# Fitting a nanobody to a Helicobacter YwqK family antitoxin

How does a binder cover a greasy surface while satisfying the polar groups scattered across it? That was the problem posed by this site on the Helicobacter toxin-antitoxin system YwqK family antitoxin, where aromatic rings and leucines lay among amides and charges. All structures and outcomes here were computed, so experiments might tell a different story.

Target sequence: MFQRFFSILCIYTAFLYSSPTCTTIIDETTLQGTCKGILKHGKFIGYHKNGMLAWEVHFKNNILHGKFTHFYPNGNIYFTGFYKNGMLDGSFKQYNQYDEALHANFKKGVLHNWLYTLYDDKKLEALRYYYGKLILQKYLDQ

Starting nanobody: DVQLVESGGGLVQPGGSLRLSCAASESTFSYYFMAWYRQGPGEQRELVAVILFFGITSYADSVKGRFTISRDNAKNMVYLLMSNLRPEDTAVYYCNRLSPRPWGQGTQVTVSS

Structure prediction before any mutation:
């Protein structure tokens, strides 16, 4: 009798303090994470059809906020960057399987400051942006 | 490696319009950042337009408001819609990935009265 009463109380206490899980869809991939009430909040993770990690994104009250990463089906990073209040903000990096990379900077959803293309970790081309406006382009000898 | 073929150039009067096409040979096309470049006589090749994966675009100041870059990933195509063309837009136009790679033949655009 005591064992049953204690087990019931623990179950109700656990439900009162747990957050529900919720889902969203990005690029035809279902992501799962946590809700704060009906609002997406915290990290959301989704998988490719082969079971490999496809997406890690962060929400703050249904709004993309924080780091995001998209992966190739082989598990390598395709791209990674940051959202702030639903807008791209901060560093952004993209990679491919051929030692090519792109490093960019965003401010309030637009390209801002430097964007570099790279091969074998060496910068090859530089673009400079001022709040979405391309103001400089140059080839780098490397 | 991706092969890119530019087409749609030609002779056009000032104020006219053209649509350039860039056909890609690779089914992984949707993973690439794509750009249009141009090179006028005796000039360095310059960036004209960029399209990123989130539909983010950017343009050289000289073409902003007149040119539109777009892509169709189902057809492995990138487009450059050019309107209100000026004589200074005369150049060979190239598409490429934003990373440096071998250039195609390009497509000639000539704007003259």
């Amino acid at each position: 009798m005591f064992q049953r009463f204690f087990s019931i109380l623990c179950i109700y206490t656990a439900f009162l303090y747990s957050s529900p899980t919720c889902t969203t869809i990005i690029d035809e991939t279902t992501l799962q994470g946590t809700c704060k009430g009906i609002l997406k909040h915290g990290k959301f993770i989704g998988y490719h059809k082969n079971g490999m990690l496809a997406w890690e994104v962060h929400f703050k009250n249904n709004i993309l906020h924080g780091k995001f990463t998209h992966f190739y089906p082989n598990g390598n990073i395709y791209f990674t960057g940051f959202y702030k209040n639903g807008m791209l903000d901060g560093s952004f990096k993209q990679y491919n399987q051929y030692d090519e990379a792109l490093h960019a900077n965003f401010k309030k959803g637009v390209l801002h400051n430097w964007l570099y293309t790279l091969y074998d970790d060496k910068k090859l081309e530089a673009l400079r942006y001022y709040y979405g406006k391309l103001i400089l382009q140059k080839y780098l000898d490397q | 490696d991706v092969q890119l073929v530019e087409s749609g150039g030609g002779l056009v009067q000032p104020g006219g319009s053209l649509r350039l096409s860039c056909a890609a040979s690779e089914s992984t096309f949707s993973y690439y950042f794509m750009a249009w470049y141009r090179q006028g006589p005796g000039e360095q090749r310059e960036l004209v337009a960029v399209i990123l994966f989130f539909g983010i675009t950017s343009y050289a100041d000289s073409v902003k408001g007149r040119f539109t870059i777009s892509r169709d990933n189902a057809k492995n195509m990138v487009y450059l819609l050019m309107s209100n063309l000026r004589p200074e837009d005369t150049a060979v136009y190239y598409c490429n990935r934003l990373s440096p790679r071998p250039w195609g033949q390009g497509t000639q655009v000539t704007v003259s009265s």

Numbering ran sequentially along each chain, without an antibody scheme. Each mutant was built from and compared with the baseline, the best design up to that point.

## 1. I to Q at position 56

In the binder's CDR2, I56 only grazed target L88, F106 and G109. As I read the prediction, the mutation to Q was a large gain for binding, and this mutant became the baseline.

Q56 hydrogen-bonded to the backbone of target G109 and rested against V110, probably anchoring a loosely held position. Elsewhere, binder T28 gained packing and hydrogen bonds with target Y78.

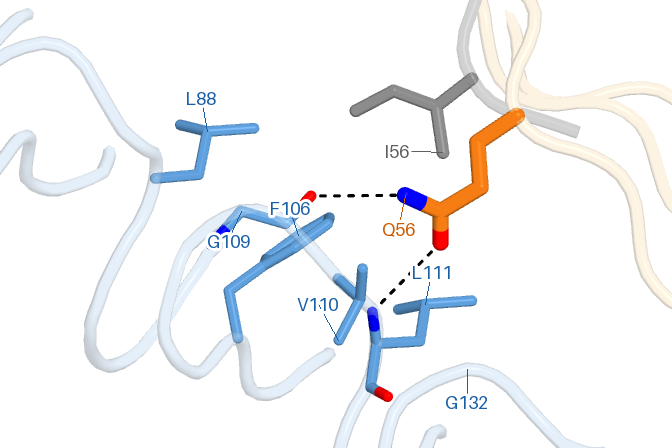
I to Q at position 56, with the old side chain gray, the new one orange and target residues, including G109 and V110, blue. These views use one predicted model apiece and draw its polar contacts as dashes; the text counts only contacts that most of the models share.

## 2. P to L at position 100

P100, in the binder's CDR3, lay against target E100 and L124. Carrying L there, the binder was predicted to bind far more weakly than the baseline.

The leucine touched target E100 but not L124, the pose shifted, and binder T28 left target Y78. Proline's ring may have helped shape the loop.

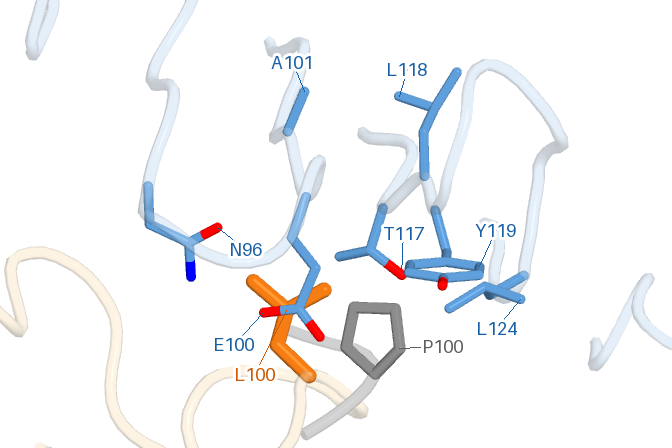
P to L at position 100, near target E100, T117 and L124.

## 3. L to F at position 52

Binder L52, in CDR2, nestled against target F106 and L111. The computed verdict on F: probably a much worse binder.

The ring met target L88 instead, and the nanobody moved. A rigid aromatic group was perhaps too bulky for the space leucine had filled.

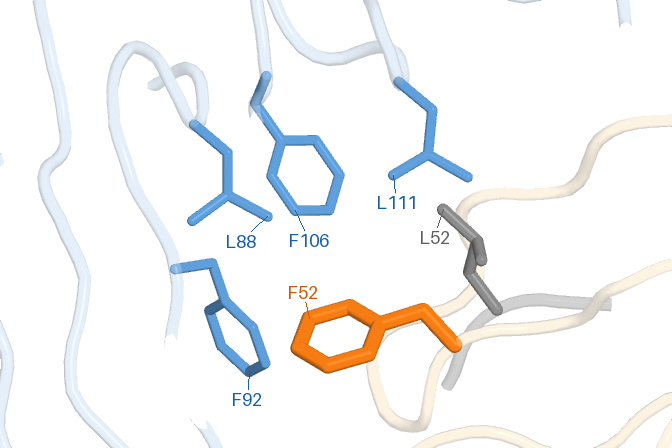
L to F at position 52, near target L88, F106 and L111.

## 4. F to Y at position 53

This mutant added a hydroxyl to binder F53, a CDR2 residue touching target F92. Predicted binding was greatly diminished.

Y53 left F92 and hydrogen-bonded to target D27. The new bond apparently could not repay the lost nonpolar contact.

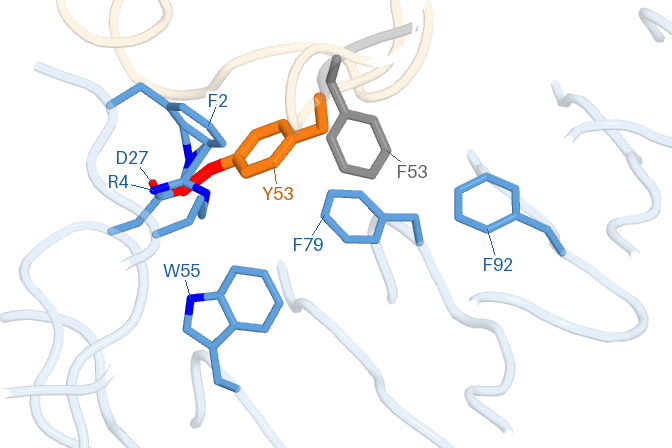
F to Y at position 53, near target D27, F79 and F92.

## 5. L to T at position 98

In CDR3, binder L98 leaned on target L102. The mutation to T made modelled binding much weaker.

Threonine only brushed target L102 and T117, and the pose changed. It probably lacked leucine's nonpolar reach.

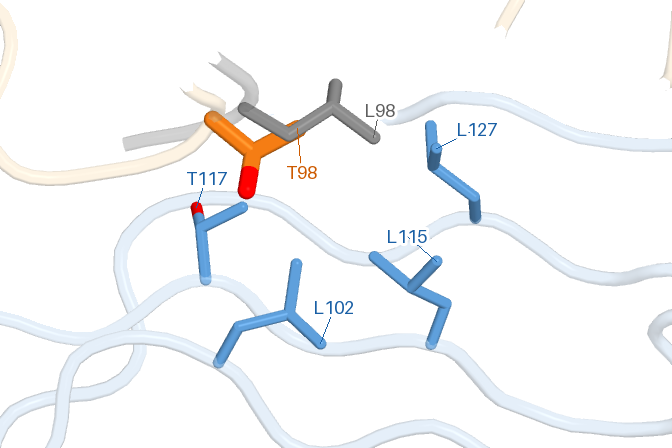
L to T at position 98, near target L102 and T117.

## 6. L to V at position 98

Valine offered a shorter but fully nonpolar replacement for the same leucine beside target L102. The prediction amounted to a large loss for binding.

No reliable pose emerged, leaving no contacts to interpret. Together with threonine, the result suggested that length and shape mattered here, beyond greasiness alone.

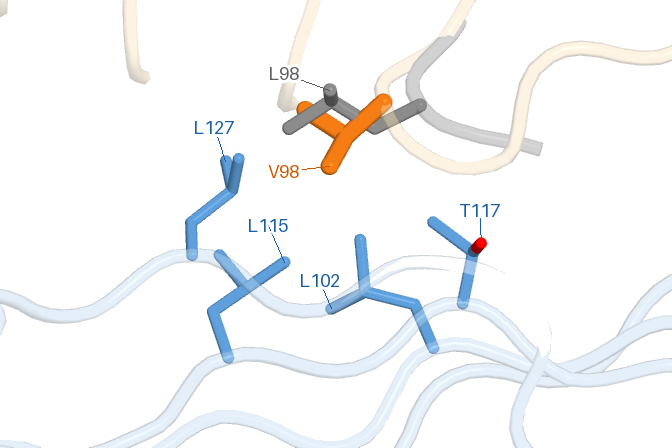
L to V at position 98, laid onto the baseline's pose near target L102 and T117.

## 7. P to S at position 100

Small, polar serine replaced the CDR3 proline that touched target E100 and L124. With it, the binder formed a weaker predicted interaction than the baseline did.

S100 scarcely reached target E100 and missed L124. As with leucine, lost packing or a looser loop could have been responsible.

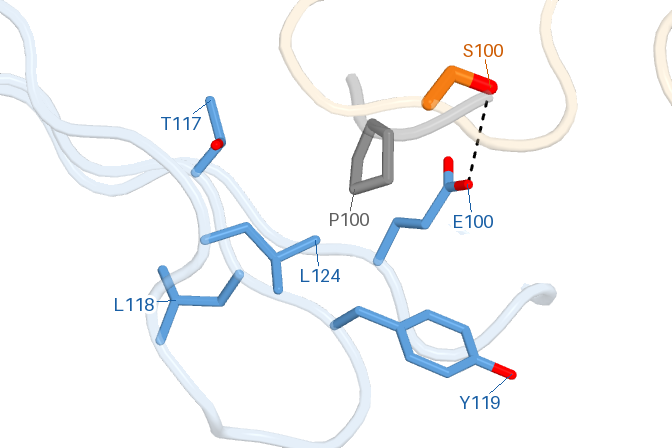
P to S at position 100, near target E100 and L124.

## 8. Y to W at position 59

Binder Y59, in CDR2, made only glancing contact with target L134. The forecast for W: probably a worse binder.

Tryptophan remained just as peripheral. Binder T28 lost a hydrogen bond to target Y78, but the local contacts did not explain the decline.

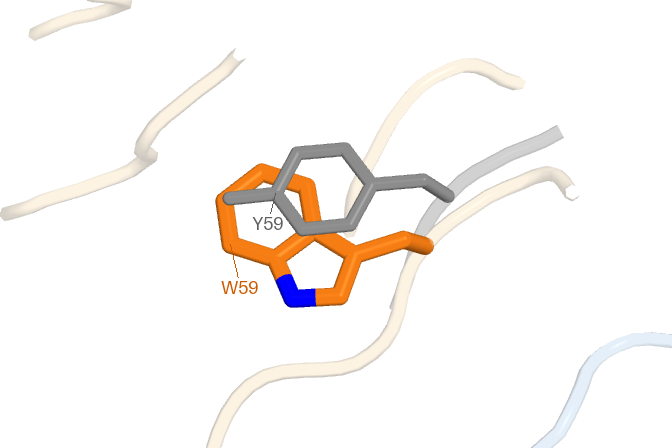
Y to W at position 59, with no target residue close enough to draw.

## 9. T to V at position 28, F to L at position 33 and L to F at position 52

Three binder residues changed together. In CDR1, T28 had hydrogen-bonded to target Y78, and F33 had touched target F92, L102, F106 and L115. In CDR2, L52 had met target F106 and L111. Computed binding was sharply diminished.

The mutant had no dependable pose. F at position 52 had already fared badly alone, so the other mutations could not be judged.

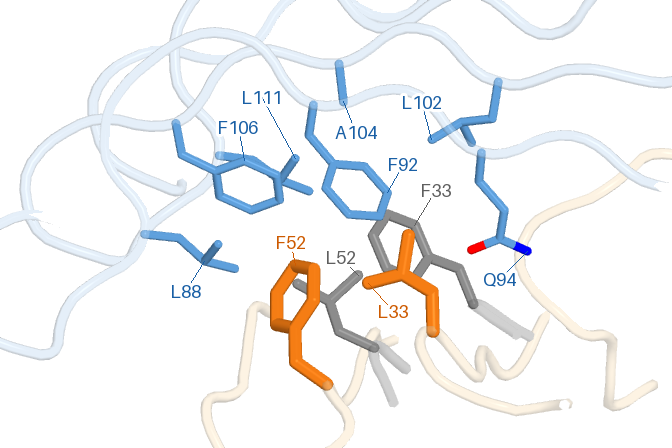
F to L at position 33 and L to F at position 52, near target F92, L102 and F106.

## 10. Y to F at position 31

Binder Y31, in CDR1, sat among target D27, W55, H70, Y78 and F79, hydrogen-bonding to D27. Removing its hydroxyl made predicted binding about the same, and the baseline stayed.

F31 lost that bond but kept the packing and a backbone hydrogen bond to target Q94. The ring seemed to do most of the work.

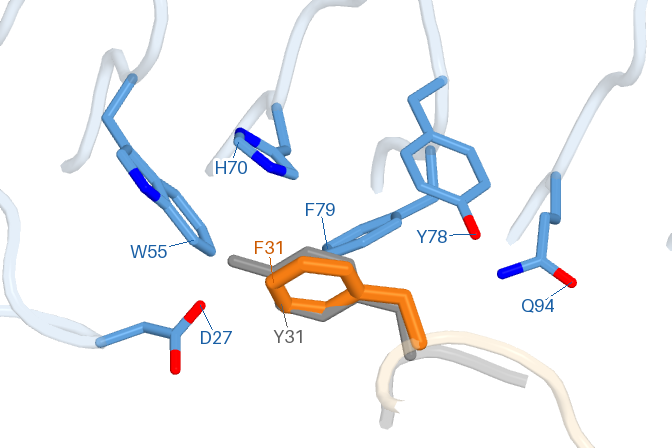
Y to F at position 31, near target D27, H70, Y78 and F79.

## 11. F to I at position 53

Branched isoleucine replaced the CDR2 ring resting on target F92. By my reading, this was a heavy predicted loss for binding.

I53 found no stable target contact. Though nonpolar, it was probably too short or awkwardly shaped to span the gap.

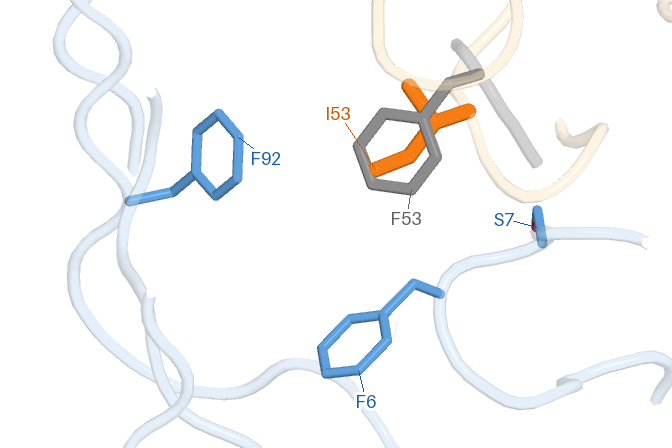
F to I at position 53, near target F6, S7 and F92.

## 12. L to N at position 98

Asparagine put an amide in place of the CDR3 leucine touching target L102. Carrying it, the binder was expected to hold the target far less tightly than the baseline.

N98 hydrogen-bonded to target T117 and E125 in a displaced pose. Like threonine, it gave up firm contact with target L102, which the new bonds apparently could not replace.

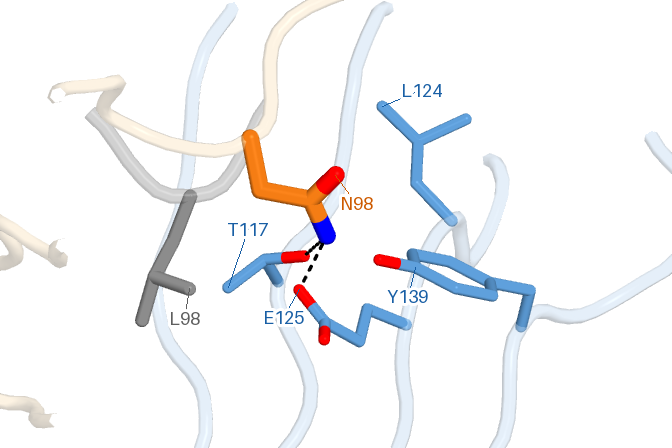
L to N at position 98, with the old binder laid onto the new pose near target T117 and E125.

## 13. L to V at position 52, S to H at position 58 and P to L at position 100

In CDR2, binder L52 touched target F106 and L111, while S58 hydrogen-bonded to target Y129. In CDR3, P100 met target E100 and L124. The computed verdict on the trio: probably a far worse binder.

In an altered pose, V52 skimmed target L88, H58 met target V110 and G132, and L100 met target E100 and T117. Blame could not be divided, although L100 had been costly alone.

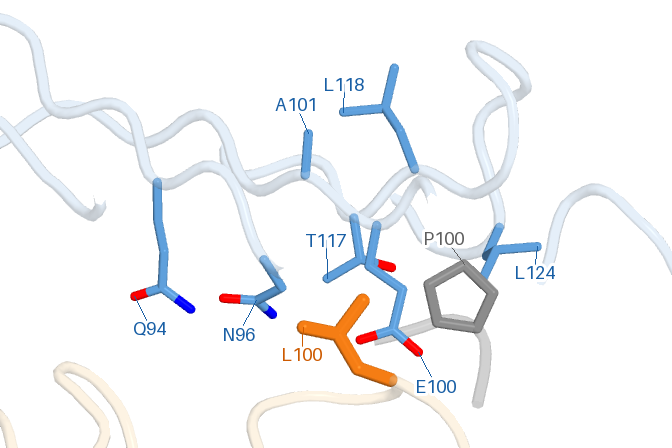
P to L at position 100, near target E100, T117 and L124.

## 14. Y to E at position 31

Here glutamate replaced the CDR1 ring surrounded by target D27, W55, H70, Y78 and F79. Modelled binding fell steeply.

E31 packed and hydrogen-bonded only with target Y78, and the binder shifted. Since phenylalanine had been tolerated, losing the ring was the likely cause, perhaps compounded by repulsion from target D27.

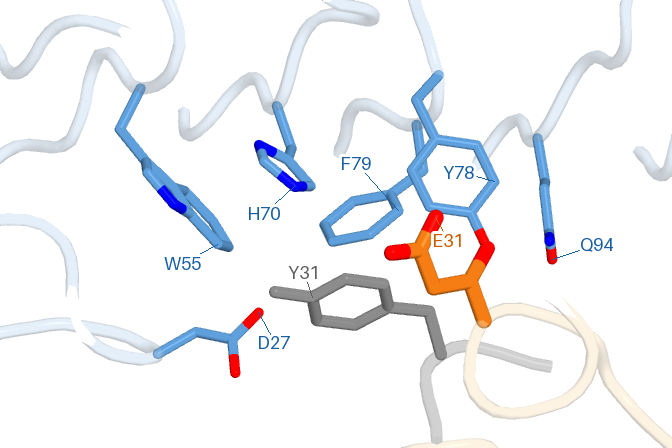
Y to E at position 31, near target D27, W55 and Y78.

## 15. F to M at position 53

Flexible methionine replaced the CDR2 phenylalanine beside target F92. The mutation made predicted binding stronger and joined Q56 in the baseline.

M53 reached both target F79 and F92, and binder F54 also gained contact with F92. An unbranched nonpolar chain probably adapted to these rings better than the other side chains had.

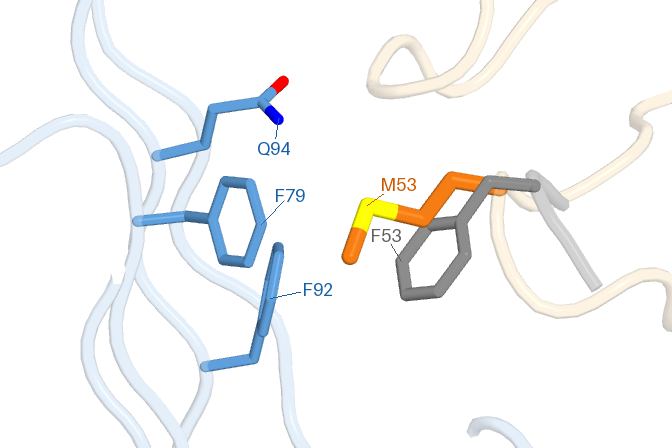
F to M at position 53, near target F79, F92 and Q94.

## 16. F to H at position 33, L to M at position 52 and P to R at position 100

These mutations spanned all three CDRs. Binder F33 had touched target F92, L102 and L115; L52, target F106 and L111; and P100, target E100 and L124. I read the combination as a predicted gain for binding, and all three were carried forward.

H33 kept target F92 and L102 and added a hydrogen bond to Q94. M52 lay against target L111 and L115, while R100 only grazed target E100. Adding a polar bond while retaining packing may have helped, but no mutation was tested alone.

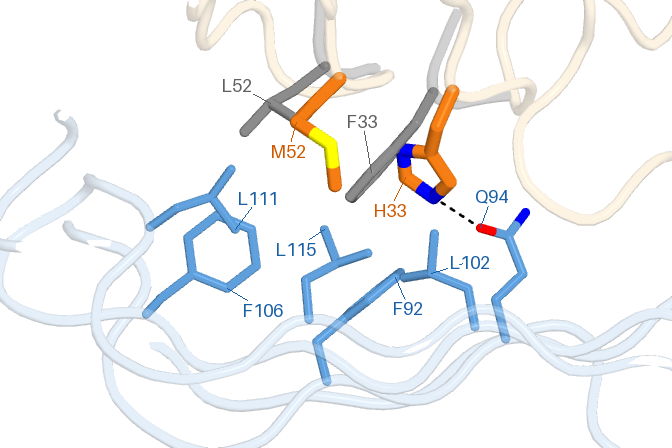
F to H at position 33 and L to M at position 52, near target F92, Q94, L111 and L115.

## 17. M to E at position 53

In the new baseline's CDR2, M53 rested on target F79. With E there, the binder formed a far weaker predicted interaction.

E53 hydrogen-bonded to target Y78 and Q94 but lost F79. Stripping water from a charge beside aromatic rings probably cost more than those bonds returned, and M53 was retained.

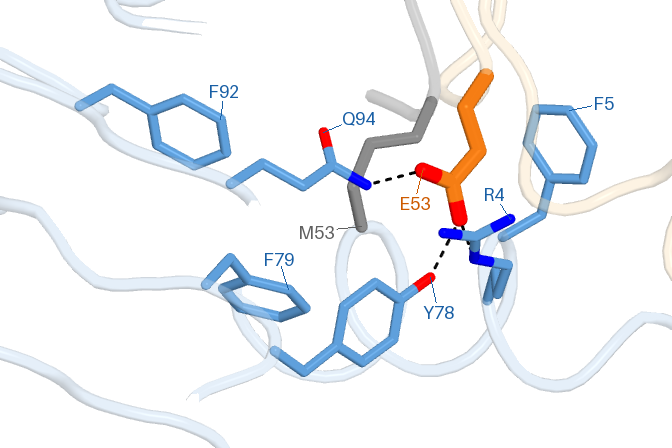
M to E at position 53, near target Y78, F79 and Q94.

## What this target wanted from a binder

The best design was mutant 16, predicted to bind far better than the start, with a confidently modelled interface. It carried H33, M52, M53, Q56 and R100.

Final sequence: DVQLVESGGGLVQPGGSLRLSCAASESTFSYYHMAWYRQGPGEQRELVAVIMMFGQTSYADSVKGRFTISRDNAKNMVYLLMSNLRPEDTAVYYCNRLSRRPWGQGTQVTVSS

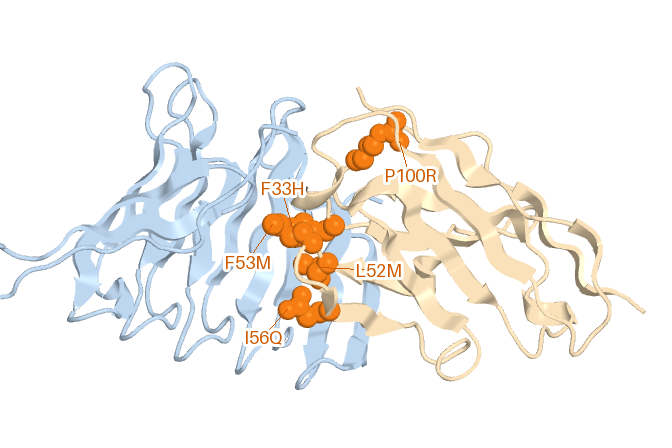
The final complex, with the target pale blue, the binder pale orange and side chains that differ from the start as orange spheres.

The predictions favored a nonpolar core with well-matched shapes: an aromatic ring at binder position 31, methionine at 53 against target F79, and leucine at 98 against target L102. Position 52 suited leucine, or methionine in the company of H33 and R100. Outside that combination, proline was preferred at 100.

Around this core, they favored glutamine at 56, bonded to the backbone of target G109. The final model also paired binder S58 with target Y129, binder Y37 with target E125, and binder R97 with target E100, while binder F54 covered target F68, L88, F92 and F106. None of these four binder positions was tested alone.

The predictions argued against phenylalanine at 52, tryptophan at 59, shorter or polar residues at 98, glutamate at 31, and tyrosine, isoleucine or glutamate at 53. New hydrogen bonds accompanied gains where nonpolar packing survived, and losses where they took its place.